Scientist: The target is SecB, a protein-export chaperone from Gluconacetobacter. Its site consists of two strand segments with neighbouring loops and helices.

Target sequence: MTEGHAVDTISGAAAGPPASSPPPTPRALIVSQYVKSVAFAVPAAPGVHAAPKVLPVLTLDLDVDARQMDGSPTLFEVALTLRCRGNAAPAGQAPPAPVIFEADIAYASLVSLHDATPATLEALLLIEVPAMIFPAARNMLADLTREAGFAPVLMQPVDFSALYRARR

Starting minibinder: GFRLLIEYDPIPADPDDPDSDLVLVRVHATAFDEDDEPVAEAYREVILDASGGALVVRNSYDWTPLN

Computed backbone of the complex, before any changes:
């Protein structure tokens, strides 16, 4: 005998009023996420596809930046700029290697900060928000390189906390 | 802000067998502060099987301060 009940959105009671407040916890709310720019080129095509396959030398450059929106004490844009170059220099000592492909991705989020102090503000903007939005930027790079006919370049998660601490 | 630069240099794992799908990858990562000064680096070498997978870029390193 199969129970015919579905658990759905039946909790019809409104949430109770907020409890009296504990000390505020700093948090960032994602208002939106968006591509700011994407540029991708394969200068080595078509010849790279007619030649024996060679693994590219990769340079990946990830920049994290945050800026306050004009006229708002709580709205910030956190932007990831991800630049990837694949080069055809298997030995490394040659003259400047020909570029196989290049990708430039700027991906950002507008965030609203709540209960932040100057110290917690940096951690939210340079650690927490970058970690939340990085998967989208990483997937765009992998998709572009795959669609260009290469093995996709897939970045593993970035430890933004370690990078933040290292800059001190 | 801050910046992370990763240089990923694959070479054949066996120079006497260039058809092997095994690749030695030398990885150099550099972290920069907001003034674009290098503040930490890490080196790794790994052997990967390149026969059909993505080019996986590792971003977890044992950082060495540069100061």
């Amino acid at each position: 005998m199969t129970e015919g009940h579905a658990v759905d959105t039946i909790s019809g009671a409104a949430a109770g009023p907020p409890a009296s407040s504990p000390p505020p916890t700093p948090r960032a709310l994602i208002v939106s996420q968006y591509v700011k720019s994407v540029a991708f080129a394969v200068p080595a095509a078509p010849g790279v596809h007619a030649a024996p396959k060679v693994l590219p030398v990769l340079t990946l450059d990830l920049d994290v930046d945050a800026r306050q929106m004009d006229g708002s004490p709580t709205l910030f844009e956190v932007a990831l700029t991800l630049r990837c170059r694949g080069n055809a220099a298997p030995a490394g000592q040659a003259p400047p290697a020909p570029v196989i492909f290049e990708a430039d991705i700027a991906y950002a989020s507008l965030v609203s900060l709540h209960d932040a102090t100057p110290a917690t503000l940096e951690a939210l903007l340079l650690i927490e928000v970058p970690a939340m939005i990085f998967p989208a930027a990483r997937n765009m790079l992998a998709d572009l390189t795959r669609e260009a006919g290469f093995a996709p370049v897939l970045m593993q998660p970035v430890d933004f906390s370690a990078l933040y601490r290292a800059r001190r | 802000g801050f910046r992370l630069l990763i240089e990923y240099d694959p070479i054949p794992a066996d120079p006497d067998d260039p058809d092997s799908d095994l690749v030695l990858v030398r990885v150099h990562a550099t972290a920069f502060d907001e003034d674009d000064e290098p503040v930490a680096e890490a080196y790794r070498e790994v052997i990967l099987d390149a026969s059909g997978g993505a080019l996986v870029v590792r971003n977890s390193y044992d950082w060495t301060p540069l100061n």

How do they fit together?

Colleague: The binder's first strand pairs backbone to backbone with target L58 through V64, and its fourth strand with target P152 through Q156. All structures and binding changes here are computed predictions, not measurements. Each mutant is compared with the running best, initially the starting design.

Scientist: Binder A40, in the third strand, only grazes target A166. Would A40→V help or hurt the interaction?

Colleague: Neither, really, as predicted. Valine rests against target R167, but the pose shifts: binder F2 pairs with target L62 instead of V64 and leaves L126, while binder L4 pairs with target L60. Gains and losses may cancel.

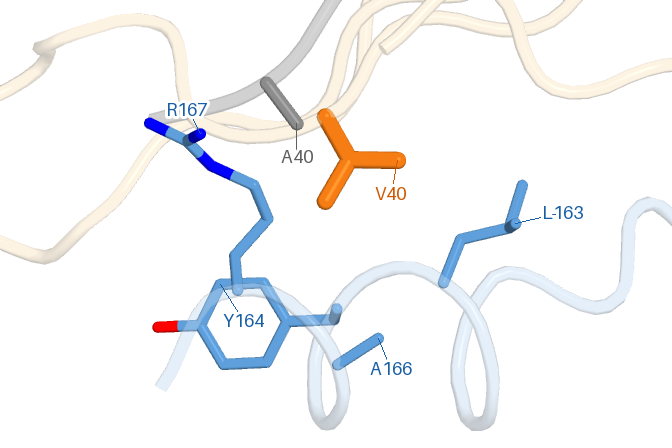
A40→V near target L163, Y164, A166 and R167, with the old side chain gray, the new one orange and target residues blue. Each close-up shows one of several predicted models, with close polar atoms joined by dashes; the text follows the consensus of the predictions, so the two can differ.

Scientist: Binder loop residue E34 forms a salt bridge with target R167. Would E34→Q disrupt binding?

Colleague: No, predicted binding looks undisturbed. Glutamine hydrogen-bonds to the same arginine, suggesting that the negative charge is dispensable.

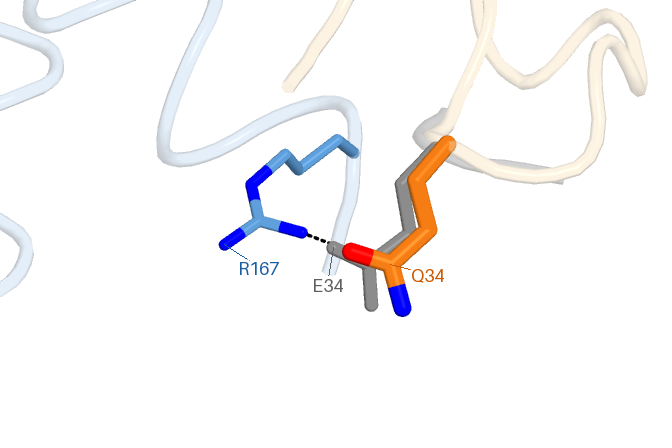
E34→Q beside target R167.

Scientist: Binder V23, in the second strand, lies against target L55. Which way does binding move with V23→M?

Colleague: Neither way, in the model. Methionine keeps that contact, and the binder's own L55 now also meets target L55. Valine probably covers this patch adequately.

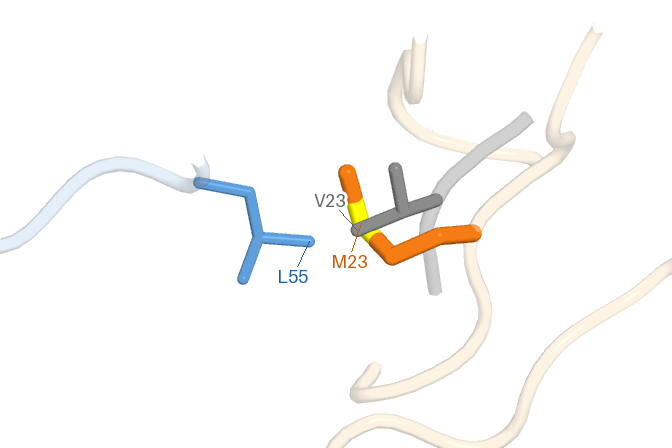
V23→M beside target L55.

Scientist: Binder D9, in the first strand, brushes target V57 and P90. Suppose D9→E were present. Would this be a poorer binder?

Colleague: No, it is predicted to be about as good as before. The longer glutamate settles against target P90, a contact perhaps too peripheral to matter.

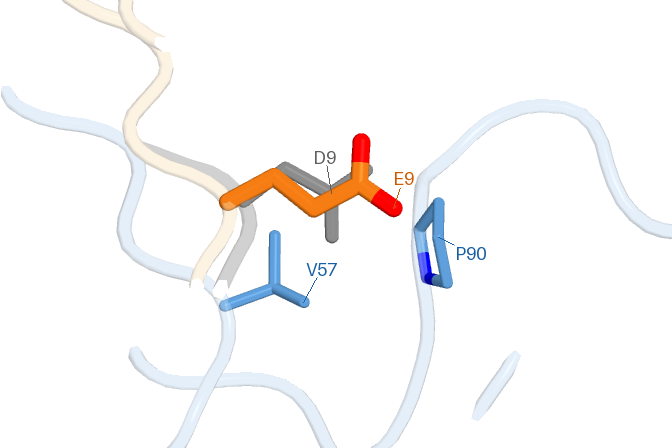
D9→E near target V57 and P90.

Scientist: G1, at the binder's tip, lightly contacts target V64, D65, L126 and R167. Would binding be better or worse after G1→T?

Colleague: Worse, apparently, in the prediction. No reliable pose emerges, so there are no new contacts to interpret. Glycine's small size or backbone freedom may help the adjoining strand settle.

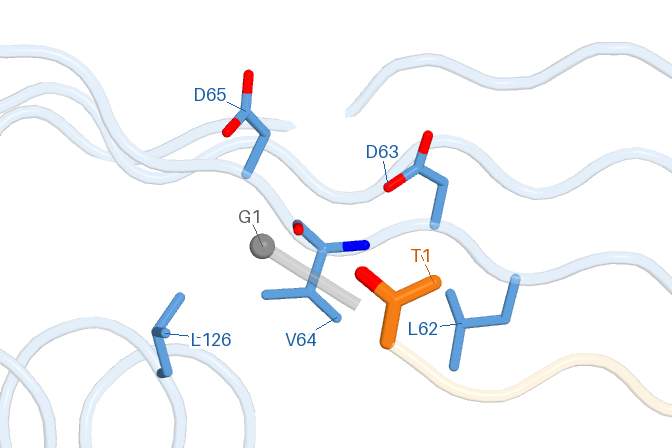
G1→T laid onto the earlier design's pose, with target L62, D63, V64, D65 and L126.

Scientist: Binder P10, in the first strand, nestles against target L55, P56 and V57. Would P10→V help or hurt?

Colleague: Hurt, the model predicts, and the binder's placement becomes uncertain. Valine is also nonpolar, so proline's ring shape or backbone restraint probably matters here.

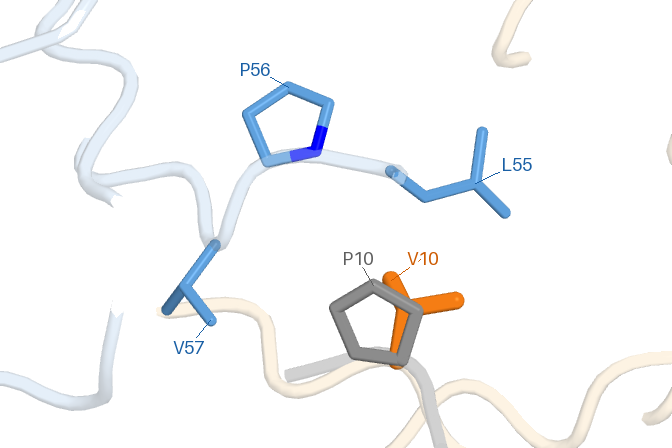
P10→V beside target L55, P56 and V57.

Scientist: In the same strand, binder L4 pairs with the backbone of target L62 and touches L163. Would L4→V disrupt binding?

Colleague: Yes, predicted binding suffers, with no dependable pose. Valine can make the same backbone bonds, but may be too short to reach the target helix.

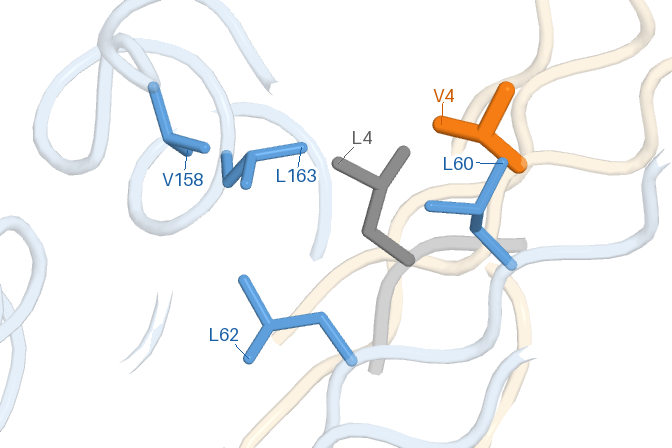
L4→V laid onto the earlier design's pose, with target L60, L62, V158 and L163.

Scientist: Back to binder E34 and its salt bridge with target R167. In which direction does E34→R move binding?

Colleague: No directional change is predicted. The new arginine sits near the like charge of target R167 but bridges to target E122, while binder A54 loses contact with target P152. This loop position seems to accommodate either charge by changing partners.

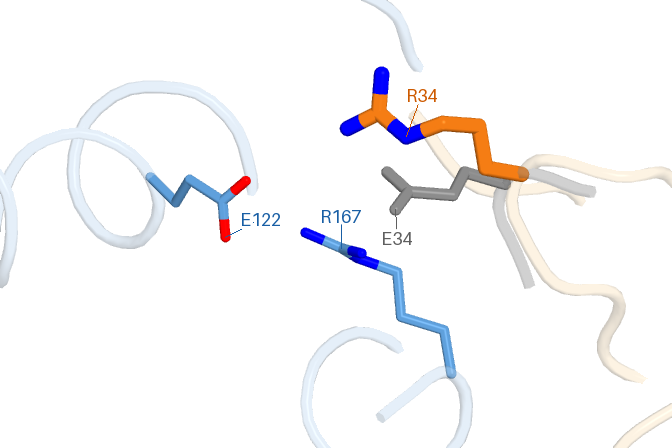
E34→R with target E122 and R167.

Scientist: Binder R3, in the first strand, lies across target D61 and D63, forming a salt bridge with D61. Suppose R3→M were present. Would the binder be poorer?

Colleague: Yes, poorer by prediction, and without a trustworthy pose. Methionine offers a long side chain but no charge, which this acidic patch probably favors.

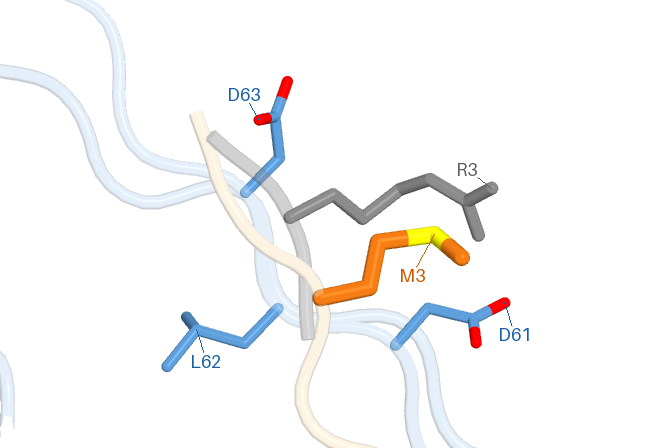
R3→M beside target D61, L62 and D63.

Scientist: Would binding be better or worse after R3→T, replacing that same partner of target D61 and D63?

Colleague: Worse, the model suggests, again with uncertain placement. Threonine is polar and suits strands, but is short and neutral. Together, the two mutants point to the value of arginine's charge.

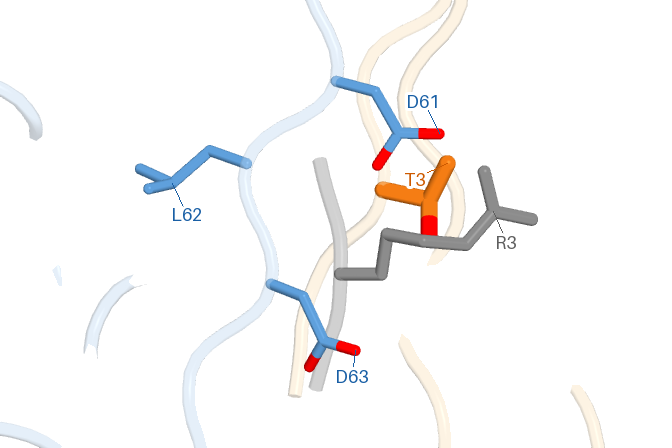
R3→T laid onto the earlier design's pose, with target D61, L62 and D63.

Scientist: The start is still the running best, then. Its first-strand F2 pairs with the backbone of target V64 and sits among V64, L126, F160, L163 and R167. Would F2→M help or hurt?

Colleague: Help, according to the prediction, and this becomes the running best. Methionine keeps those contacts and adds target Y164, while binder W63 moves from target L163 to A166. A flexible chain may fit this largely hydrophobic pocket better than a rigid ring.

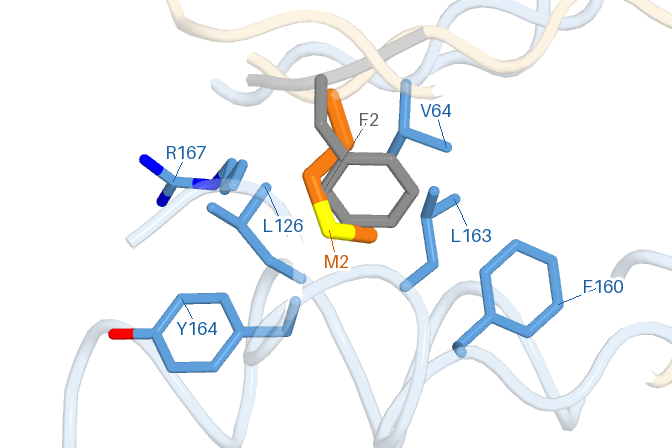
F2→M among target V64, L126, F160, L163, Y164 and R167.

Scientist: With M2 carried forward, binder I6 in the first strand meets target L60 through both backbone and side chain. Would I6→Y disrupt binding?

Colleague: Yes, computed binding weakens. Tyrosine keeps those contacts and reaches target M155, but binder L55 loses target P56, and binder V57 loses its contact with target L60 and its backbone bond to L154. The bulky ring probably nudges the fourth strand away.

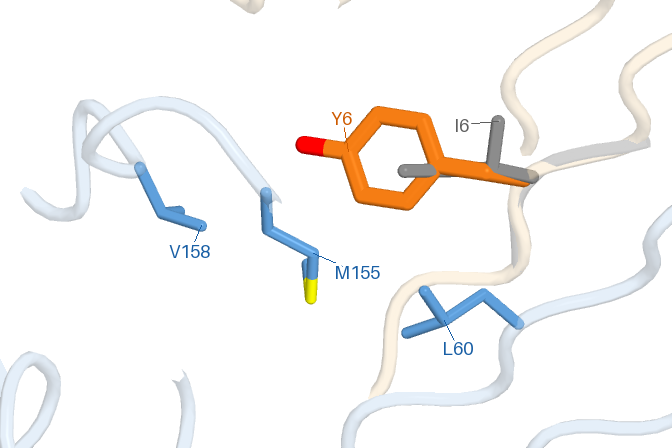
I6→Y near target L60, M155 and V158.

Scientist: For I6→K, at that same contact with target L60, which way does binding go?

Colleague: Sharply downward: predicted binding deteriorates greatly, and no credible pose is found. Burying a charge beside target L60 and M155 is probably costlier than accommodating tyrosine's bulk. The binder keeps I6.

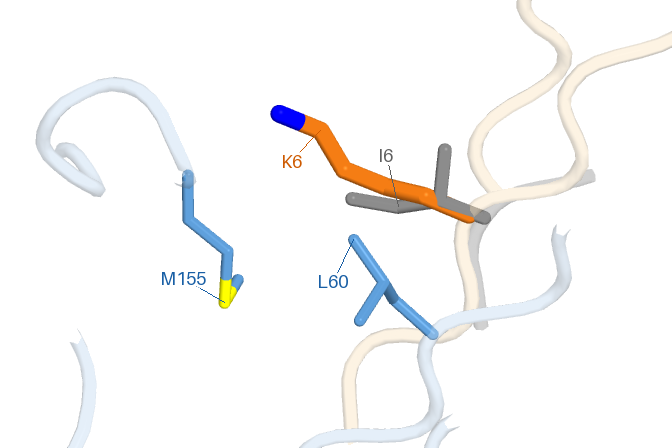
I6→K near target L60 and M155.

Scientist: Binder R58, in the loop after the fourth strand, has only a glancing contact with target Q156. Suppose R58→P were present. Would this be a poorer binder?

Colleague: No, it is predicted to be a far better one, and becomes the running best. Proline also just skims target Q156, though binder N59 now rests against that residue. The contacts hardly explain so large a gain. Proline may hold the loop in a shape suited to binding.

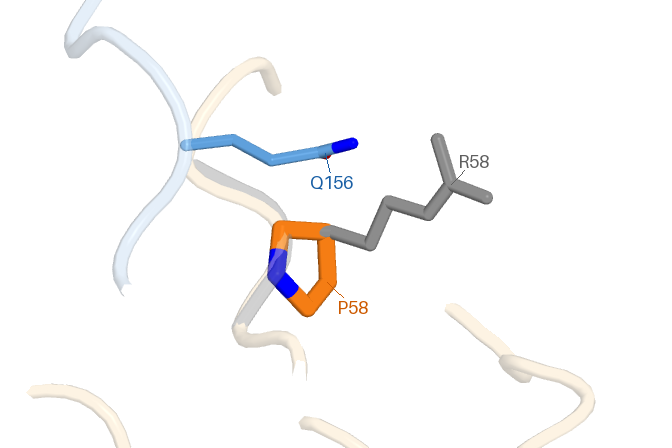
R58→P beside target Q156.

Scientist: With M2 and P58 in place, binder loop residue N59 contacts target Q156, P157 and V158. Would binding be better or worse after N59→A?

Colleague: Better, in the model, so this substitution joins the running best. Alanine retains only the contact with target V158, but binder S60 gains hydrogen bonds to the backbone of target P157 and D159. The smaller side chain may let the loop lie closer.

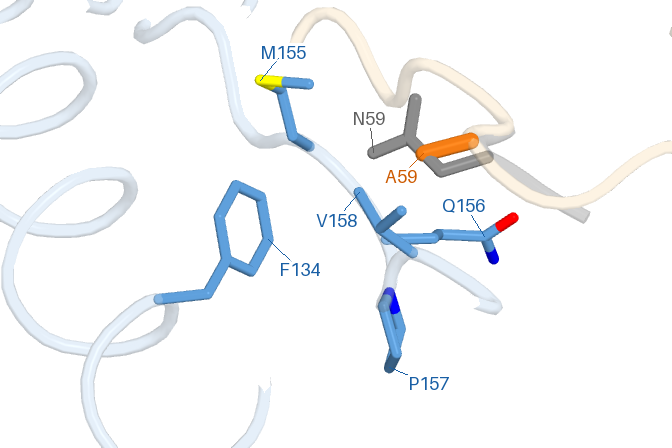
N59→A near target F134, M155, Q156, P157 and V158.

Scientist: Binder Y8, in the first strand, pairs with the backbone of target L58 and leans on that residue. Would Y8→F help or hurt?

Colleague: Neither, really, by prediction, so Y8 stays. Phenylalanine preserves both interactions, although binder V57 loses contact with target M155. The hydroxyl seems to contribute little.

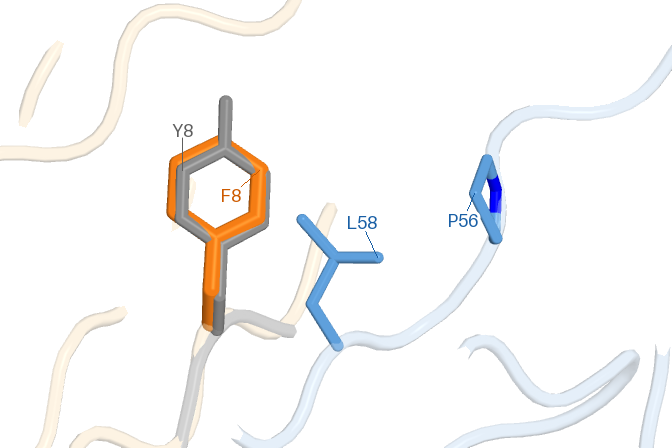
Y8→F beside target P56 and L58.

Scientist: Which design ranks highest overall?

Colleague: The mutant carrying F2→M + R58→P + N59→A. It is predicted to bind far better than the start, with a confidently modelled interface.

Its sequence: GMRLLIEYDPIPADPDDPDSDLVLVRVHATAFDEDDEPVAEAYREVILDASGGALVVPASYDWTPLN

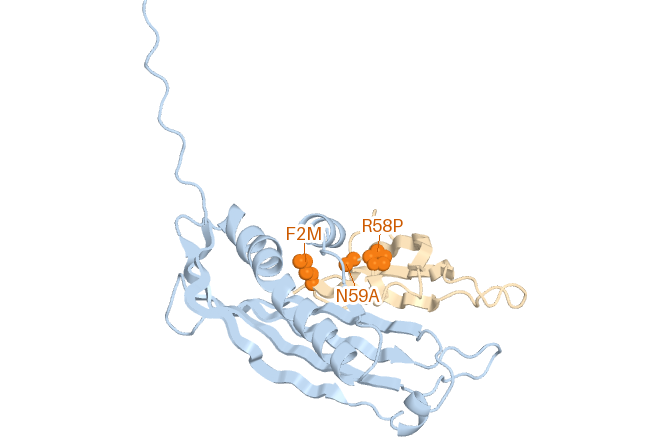
The whole final complex, with the target pale blue, the binder pale orange and side chains that differ from the start as orange spheres.

Scientist: What does this target want from a binder?

Colleague: The predictions favor backbone pairing along both target segments: binder positions 2, 4, 6 and 8 with target V64, L62, L60 and L58, and binder L55 and V57 with target P152, L154 and Q156.

On the binder's first strand, they favor well-fitted nonpolar side chains: flexible methionine at 2, leucine's reach at 4, isoleucine at 6 and proline at 10, with either tyrosine or phenylalanine at 8. Arginine at 3 complements target D61, and glycine suits the tip. After the fourth strand, they favor proline at 58 and a small alanine at 59, with S60 bonding to the target backbone. Binder positions 9, 23, 34 and 40 tolerate the substitutions tried without benefiting.

They argue against threonine at binder position 1, removing the charge at 3, shortening 4, trading proline for valine at 10, and placing a bulky ring or, above all, a lysine at 6.